Engineer: The target is a bacterial acetyltransferase protein: MNANVITADIRYTDWLISHDPHVPAHWVKRCLSAGEYIITLTDAEPAGFLRYSWFWGVIPYMDMIWVIPQYRRRGIGGLLFQRWETAMREQQATQLMTSSVADEKEPQQFHRSNGFREAGAISFGKFQPQSEVFLIKDL

The starting binder is a nanobody: EVQLQASGGGLVQAGGSLRLSCAASRSILTMHAMGWYRQAPGKQRELVASIAFLGKKEYPDSVKGRFAISRDNAENTVYLQMNSLKPEDTAVYYCNTESRHLAEFWGQGTQVTVSS

Computed backbone of the complex, before any changes:
Amino acid sequence: MNANVITADIRYTDWLISHDPHVPAHWVKRCLSAGEYIITLTDAEPAGFLRYSWFWGVIPYMDMIWVIPQYRRRGIGGLLFQRWETAMREQQATQLMTSSVADEKEPQQFHRSNGFREAGAISFGKFQPQSEVFLIKDL
Amino acid sequence: EVQLQASGGGLVQAGGSLRLSCAASRSILTMHAMGWYRQAPGKQRELVASIAFLGKKEYPDSVKGRFAISRDNAENTVYLQMNSLKPEDTAVYYCNTESRHLAEFWGQGTQVTVSS
């Protein structure tokens, strides 16, 4: 399996709209234009992505990380994260942030294995009754 | 952990209908996507319907026009309405959802058997 990790550009618009349904198509296009998608290519085909944004304009926030089912459990998530962290250090970020739902053990473990620590929790009321745990990593 | 309970399977004659239900142990409003898959003996598991966070629905050609996915956020339940059933629709049907961060959650399967 030949994997490559890059910042996505407009060539991947349709693929991302199809595989990142958590946001509307216009938001996918916005993130693409800002360089806020990192993707993996396996044998020249997209296999997973990481979408991020800039909390307060200065803290990179990992919104979403996803891998196509047949490529899961092969370390691709780690490659996406490592490339993102490297890119954010190159852009002089001093902290990373992410979050996950308090009762989702596997995402919590993924974040801890990547050096995040818990930094608090937010309740979003009716929008999401379960607490969202926020995590940070100092760079 | 998110727990999913699939139900509604059974034996049905060709041309008939069934409605499958997938009840979640918590709110499904913010889930990345929820889907139905099926697996016949000796076959790979295949997607038959998905519904995204924002409501976009997807179906493969083999079931398009016959199957309909829907969700009820107040009941934390996703449904699969299966119409015009064919013997080749015989399979174990599974529901799933995915987190934003590399985790997936599966219900136990429910058997659908379509007799000719």

How does it sit?

Analyst: Every structure and outcome here comes from a prediction model and may not reflect real binding. Numbering runs sequentially along each chain, not by an antibody scheme.

The binder's CDR3 lies along the target strand around M64 and I65, flanked by salt bridges from binder E98 to target R72 and binder R100 to target E132. CDR2 rests on the target's P21 to P24 loop. CDR1 meets the target's F127 to Q130 loop, and its R26 pairs with target D103 and E104.

Engineer: Is binding lost with S to K at position 99?

Analyst: Yes, predicted binding declines. This CDR3 serine only grazes target M64, E104 and P107. With lysine, the model cannot place the binder reliably, perhaps because a long side chain lacks room. The starting design remains the incumbent, our best so far.

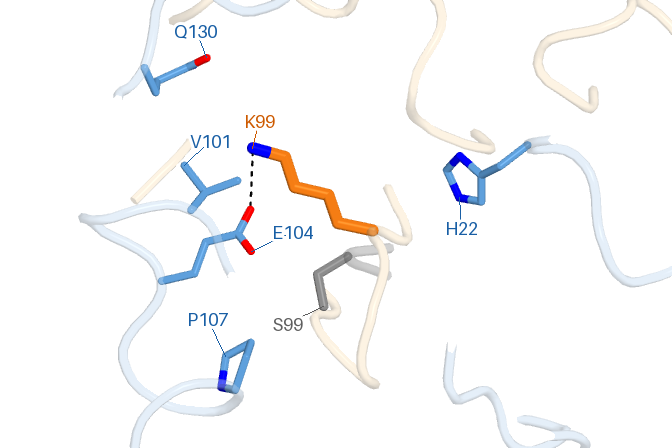
S to K at 99 near target E104 and P107, with the old side chain gray, the new one orange and target residues blue. Each close-up shows one of several predicted models, with close polar atoms joined by dashes; the discussion ignores those that don't recur across predictions.

Engineer: Does M to L at position 31 make the association less stable?

Analyst: No, predicted stability is about the same. In CDR1, methionine brushes target H22, whereas leucine hydrogen-bonds to it through the backbone and packs against target F127 and Q128. Binder T30 and H32 lose packing, which may cancel the gain. Methionine stays.

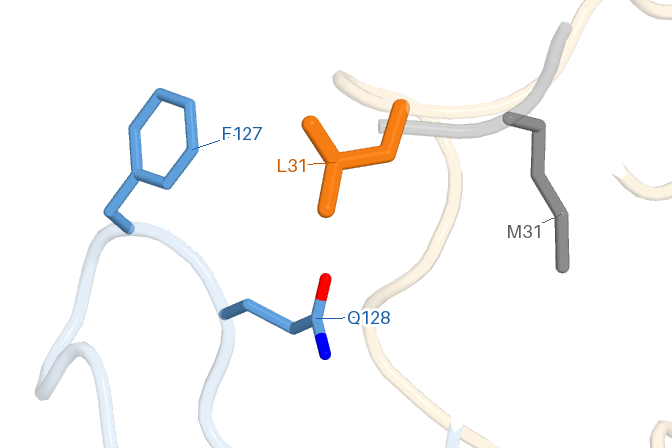
M to L at 31, with target F127 and Q128.

Engineer: Is the candidate with R to P at position 100 a poorer binder than the incumbent?

Analyst: Yes, a poorer one in the model, with no dependable pose. Besides its salt bridge, the arginine packs against target H22 and M64 and makes a backbone hydrogen bond with target I65. Proline has neither the charge nor a backbone NH, and could distort CDR3. Arginine stays.

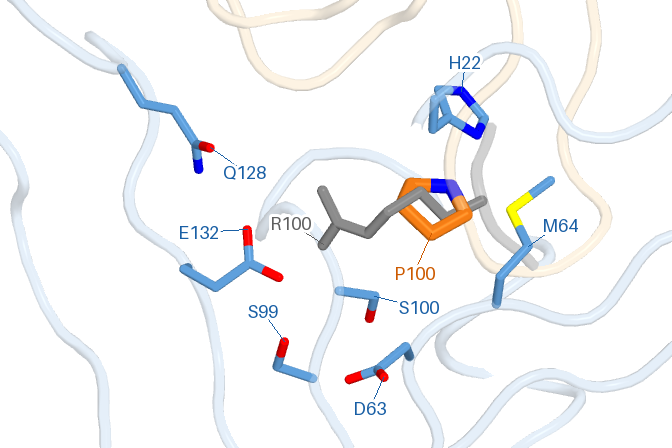
R to P at 100, with target H22, M64 and E132.

Engineer: Tell me plainly whether E to Q at position 58, together with S to G at position 99, helps or harms binding.

Analyst: It is predicted to help greatly, and this candidate becomes the incumbent. In CDR2, the glutamate has no lasting contact, while glutamine, whose amide can donate a hydrogen bond, reaches the backbone of target S18. Glycine only skims target M64 but may let CDR3 settle. Binder K56 also gains a bond to the backbone of target I17, and binder H32 trades packing for a bond to target E104. Neither mutation can be credited alone.

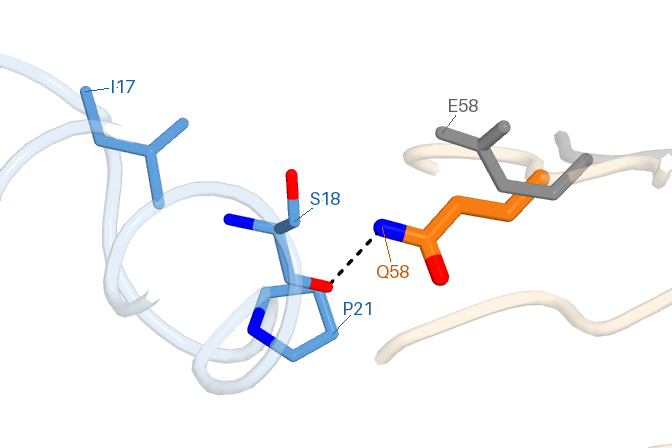
E to Q at 58, with target I17, S18 and P21.

Engineer: Does the candidate with K to F at position 56 lose affinity?

Analyst: Yes, predicted affinity falls. The CDR2 lysine donates a hydrogen bond to the backbone of target I17. Phenylalanine's ring cannot, and it finds no stable contact instead. Binder Q58 picks up a bond to that residue, apparently without making up the loss. Lysine stays.

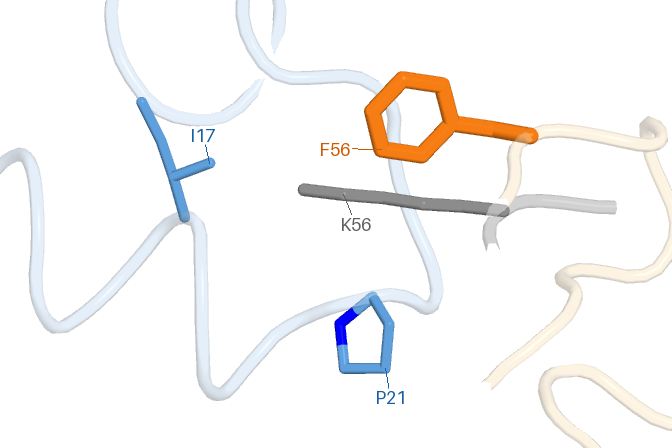
K to F at 56, with target I17 and P21.

Engineer: Does L to T at position 29 reduce affinity?

Analyst: No, computed affinity is about level. In the incumbent this CDR1 leucine no longer holds a steady target contact, and threonine makes none either. Other contacts reshuffle with little net effect, so leucine stays.

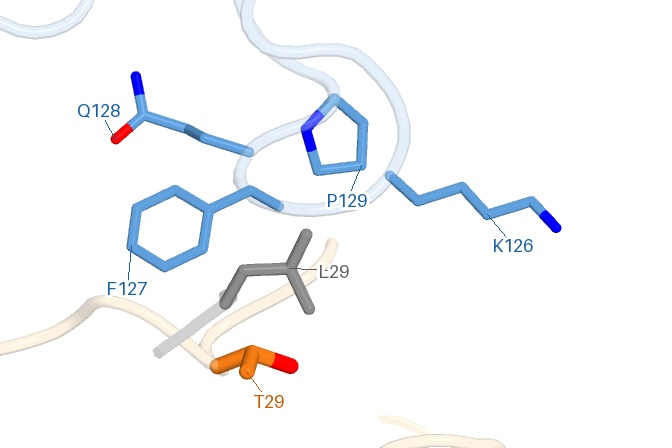
L to T at 29, with target F127, Q128 and P129.

Engineer: Is binding lost with S to G at position 27?

Analyst: Yes, modelled binding declines. The serine's backbone hydrogen-bonds to target Q130, whereas glycine only grazes target P129 and Q130. Binder R26 also loses its salt bridge to target E104. Glycine's flexibility may loosen this part of CDR1, so serine stays.

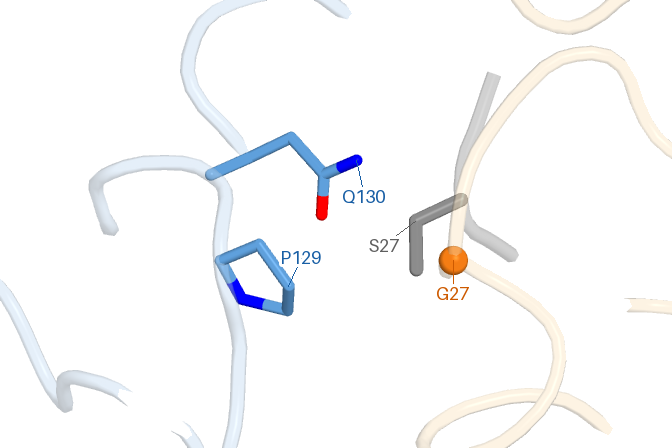
S to G at 27, with target P129 and Q130.

Engineer: Does L to E at position 54 destabilize the association?

Analyst: Yes, it is expected to be far less stable. The CDR2 leucine packs against target H22, V23 and P24, while glutamate makes only glancing contact with target P21 and V23. A carboxylate is costly to strip of water and probably suits this largely nonpolar patch badly. Leucine stays.

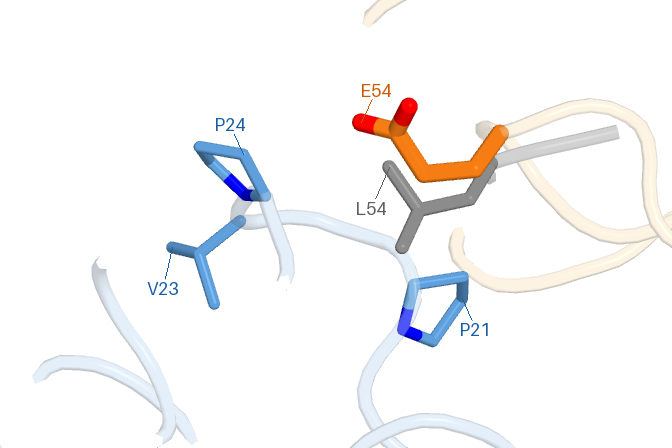
L to E at 54, with target P21, V23 and P24 and the old binder laid onto the new pose.

Engineer: Is the candidate with G to N at position 99 a poorer binder?

Analyst: Yes, a much poorer one by prediction. Glycine hardly meets target M64, yet asparagine leaves the model without a credible pose. Taken with the lysine result, this suggests that the position needs to be small. Glycine stays.

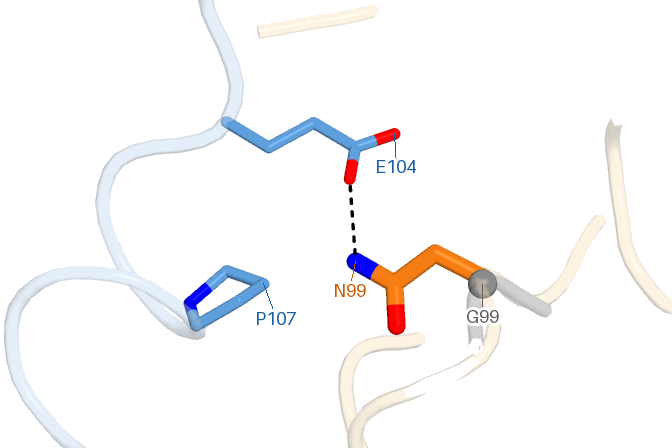
G to N at 99, with target E104 and P107.

Engineer: Does R to Y at position 26 help or harm?

Analyst: It harms predicted binding. Arginine forms salt bridges with target D103 and E104. Tyrosine hydrogen-bonds to target D103 and preserves packing against target Q130, but a neutral ring seems a poor substitute for positive charge beside those acids. Arginine stays.

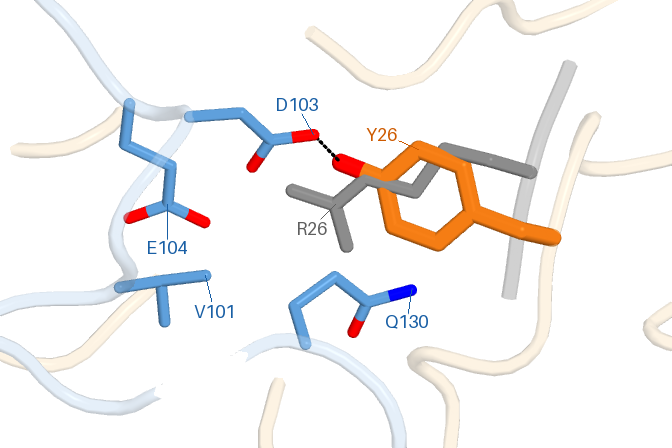
R to Y at 26, with target D103, E104 and Q130.

Engineer: Does the candidate with S to N at position 27 lose affinity?

Analyst: No, predicted affinity is preserved. The backbone bond to target Q130 gives way to packing against target P129. That bond therefore looks dispensable, and glycine's problem is more plausibly flexibility. Serine stays.

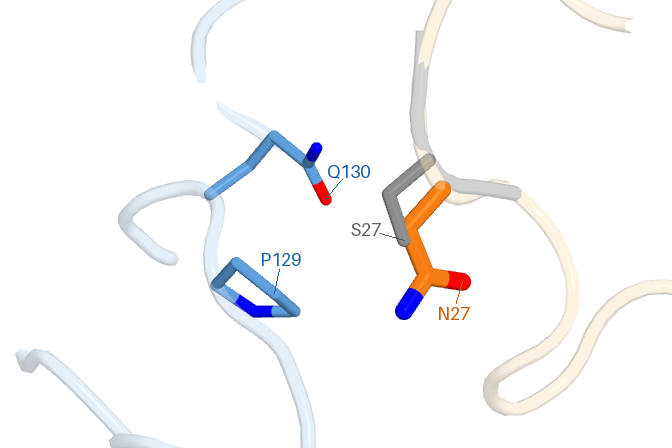
S to N at 27, with target P129 and Q130.

Engineer: Does T to F at position 30 reduce affinity?

Analyst: No, the model leaves it much as it is. Threonine brushes target F127, and phenylalanine packs against both that ring and target Q128. Binder M31 meanwhile shifts from target F127 to H22, so one residue may simply be taking over from another. Threonine stays.

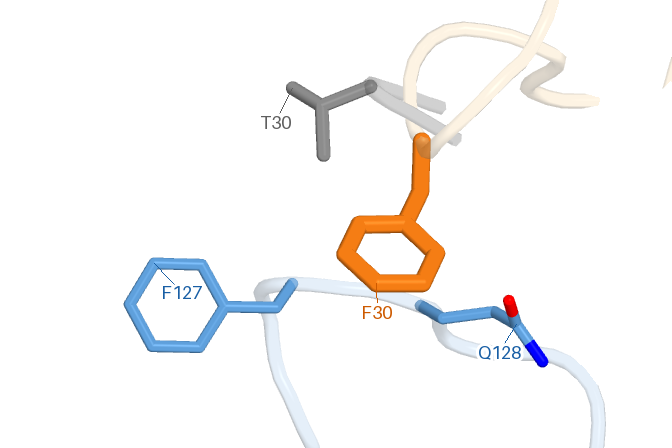
T to F at 30, with target F127 and Q128.

Engineer: Is binding lost with A to T at position 33?

Analyst: No, predicted binding improves, making this the new incumbent. The CDR1 alanine only skims target H22, while threonine adds a hydroxyl and hydrogen-bonds to it. Binder M31 also packs against that histidine. Together these seem to outweigh losing binder K56's bond to target I17.

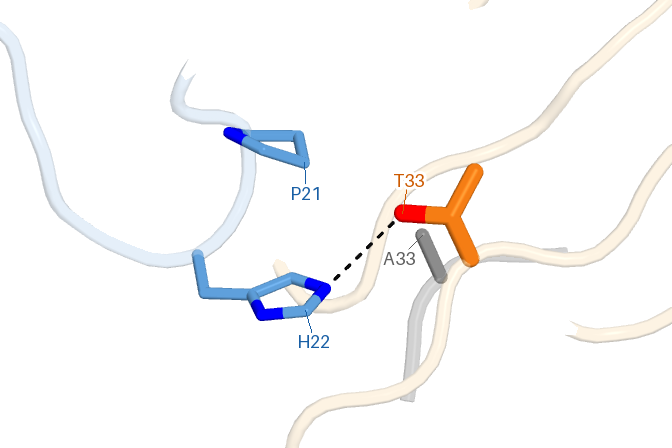
A to T at 33, with target P21 and H22.

Engineer: Does F to L at position 53 make the association less stable?

Analyst: Yes, computed stability drops. The CDR2 phenylalanine packs against target H22 and F127, spanning separate loops. Leucine keeps hold of neither, and binder T30 loses its bond to the backbone of target F127. The broad aromatic ring probably supplies reach that leucine lacks, so it stays.

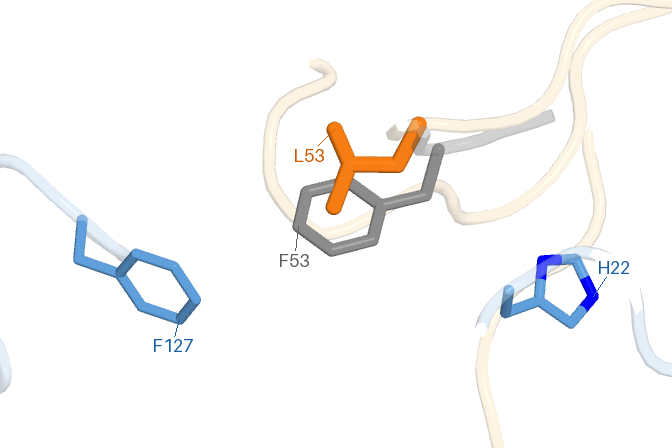
F to L at 53, with target H22 and F127.

Engineer: Is the candidate with E to R at position 98 and R to D at position 100 a poorer binder?

Analyst: Yes, far poorer in the model, which finds no trustworthy pose. Binder E98 hydrogen-bonds to target W66 and pairs with target R72, while binder R100 pairs with target E132. Reversing both charges would set like against like, a probable cause, though the effects cannot be separated. Neither mutation is kept.

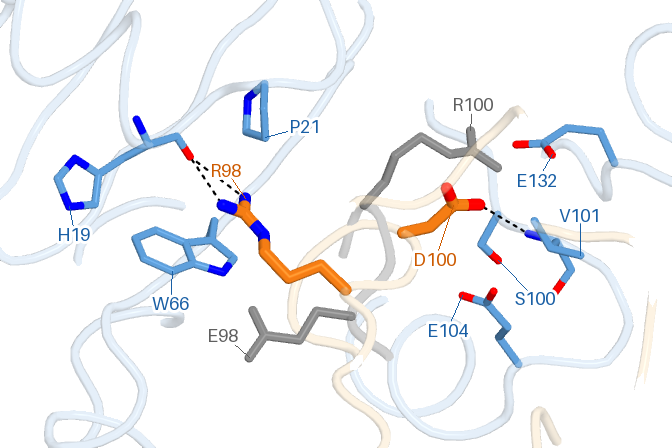
E to R at 98 and R to D at 100, with target W66 and E132.

Engineer: Does A to T at position 103 help or harm?

Analyst: Neither, really, according to the prediction. Both residues pack against target P107 from CDR3, and the added hydroxyl finds no target partner. Binder R100 loses packing against target M64 at little apparent cost. Alanine stays.

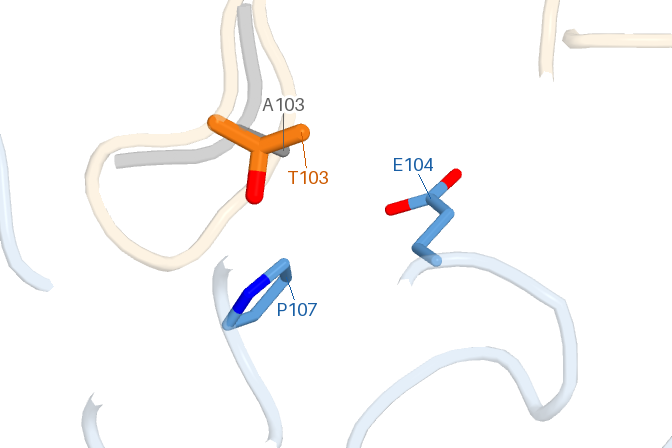
A to T at 103, with target E104 and P107.

Engineer: Does the candidate with H to R at position 32 lose affinity?

Analyst: No, expected affinity holds. Histidine's hydrogen bond to target E104 becomes a salt bridge with arginine. The extra charge may add little because binder R26 already pairs with that glutamate. Histidine stays.

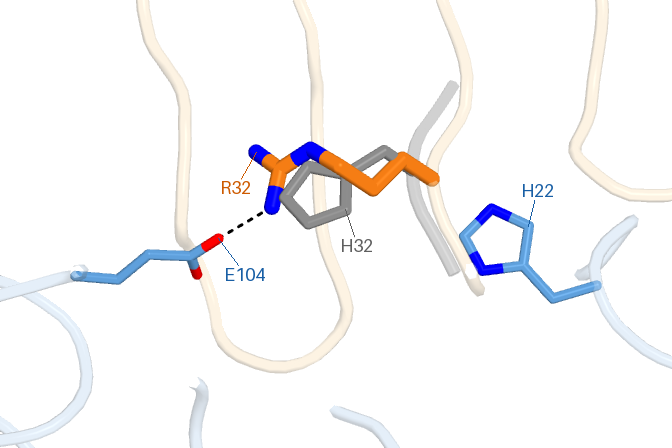
H to R at 32, with target H22 and E104.

Engineer: Does H to F at position 101 reduce affinity?

Analyst: No, it raises predicted affinity, and the mutation is kept. The CDR3 histidine packs against target D63, M64, I65 and H111, and hydrogen-bonds to target H111 and the backbones of target M62, D63 and S99. Phenylalanine gives up those bonds, extends the packing to target M62 and P107, and takes over binder R100's backbone bond with target I65. Filling this pocket with a nonpolar ring appears to be worth more, even though binder T33 also loses its bond to target H22.

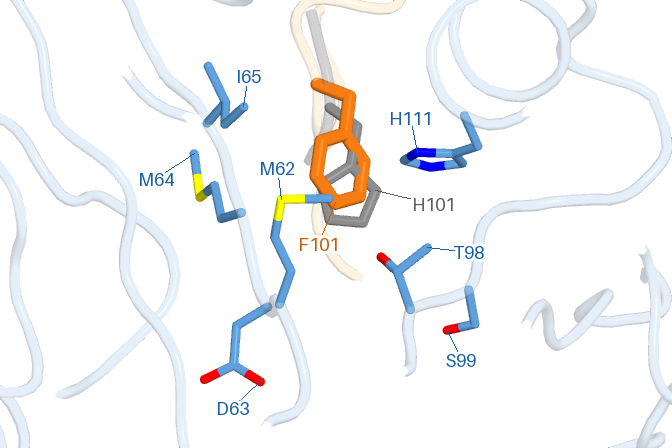
H to F at 101, with target M62, D63, M64, I65 and H111.

Engineer: Which design is best overall?

Analyst: The one carrying A to T at 33, E to Q at 58, S to G at 99 and H to F at 101: EVQLQASGGGLVQAGGSLRLSCAASRSILTMHTMGWYRQAPGKQRELVASIAFLGKKQYPDSVKGRFAISRDNAENTVYLQMNSLKPEDTAVYYCNTEGRFLAEFWGQGTQVTVSS

It is predicted to bind far better than the start, with moderate confidence in the interface.

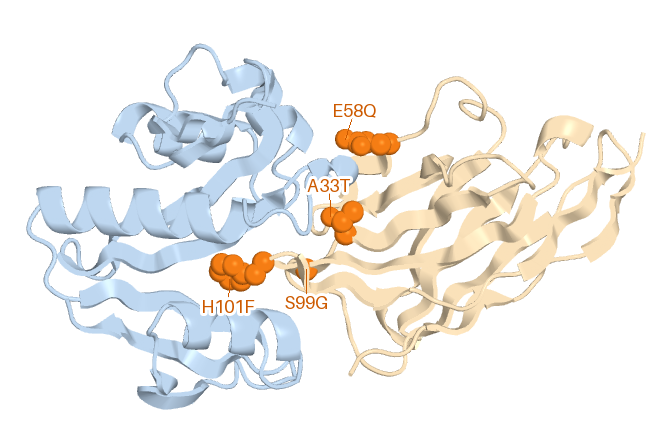
The whole final complex, with the target pale blue, the binder pale orange and the changed side chains as orange spheres.

Engineer: What does this target want from a binder?

Analyst: The predictions favor phenylalanine at binder position 101, against the target's M62 to I65 strand and H111. They favor an aromatic ring at binder 53, between target H22 and F127, and a hydrophobic side chain at binder 54, against target V23 and P24. Around that packing they favor complementary charges: binder R26 with target D103 and E104, binder E98 with target R72, and binder R100 with target E132.

On the binder, they also favor threonine at 33 and the pairing of glutamine at 58 with glycine at 99, although the final contacts don't explain those gains. Positions 29 to 32 and 103 tolerate the substitutions tried. The predictions argue against larger side chains at 99, proline at 100, reversed charges at 98 and 100 together, glycine at 27, an acid at 54 and phenylalanine at 56.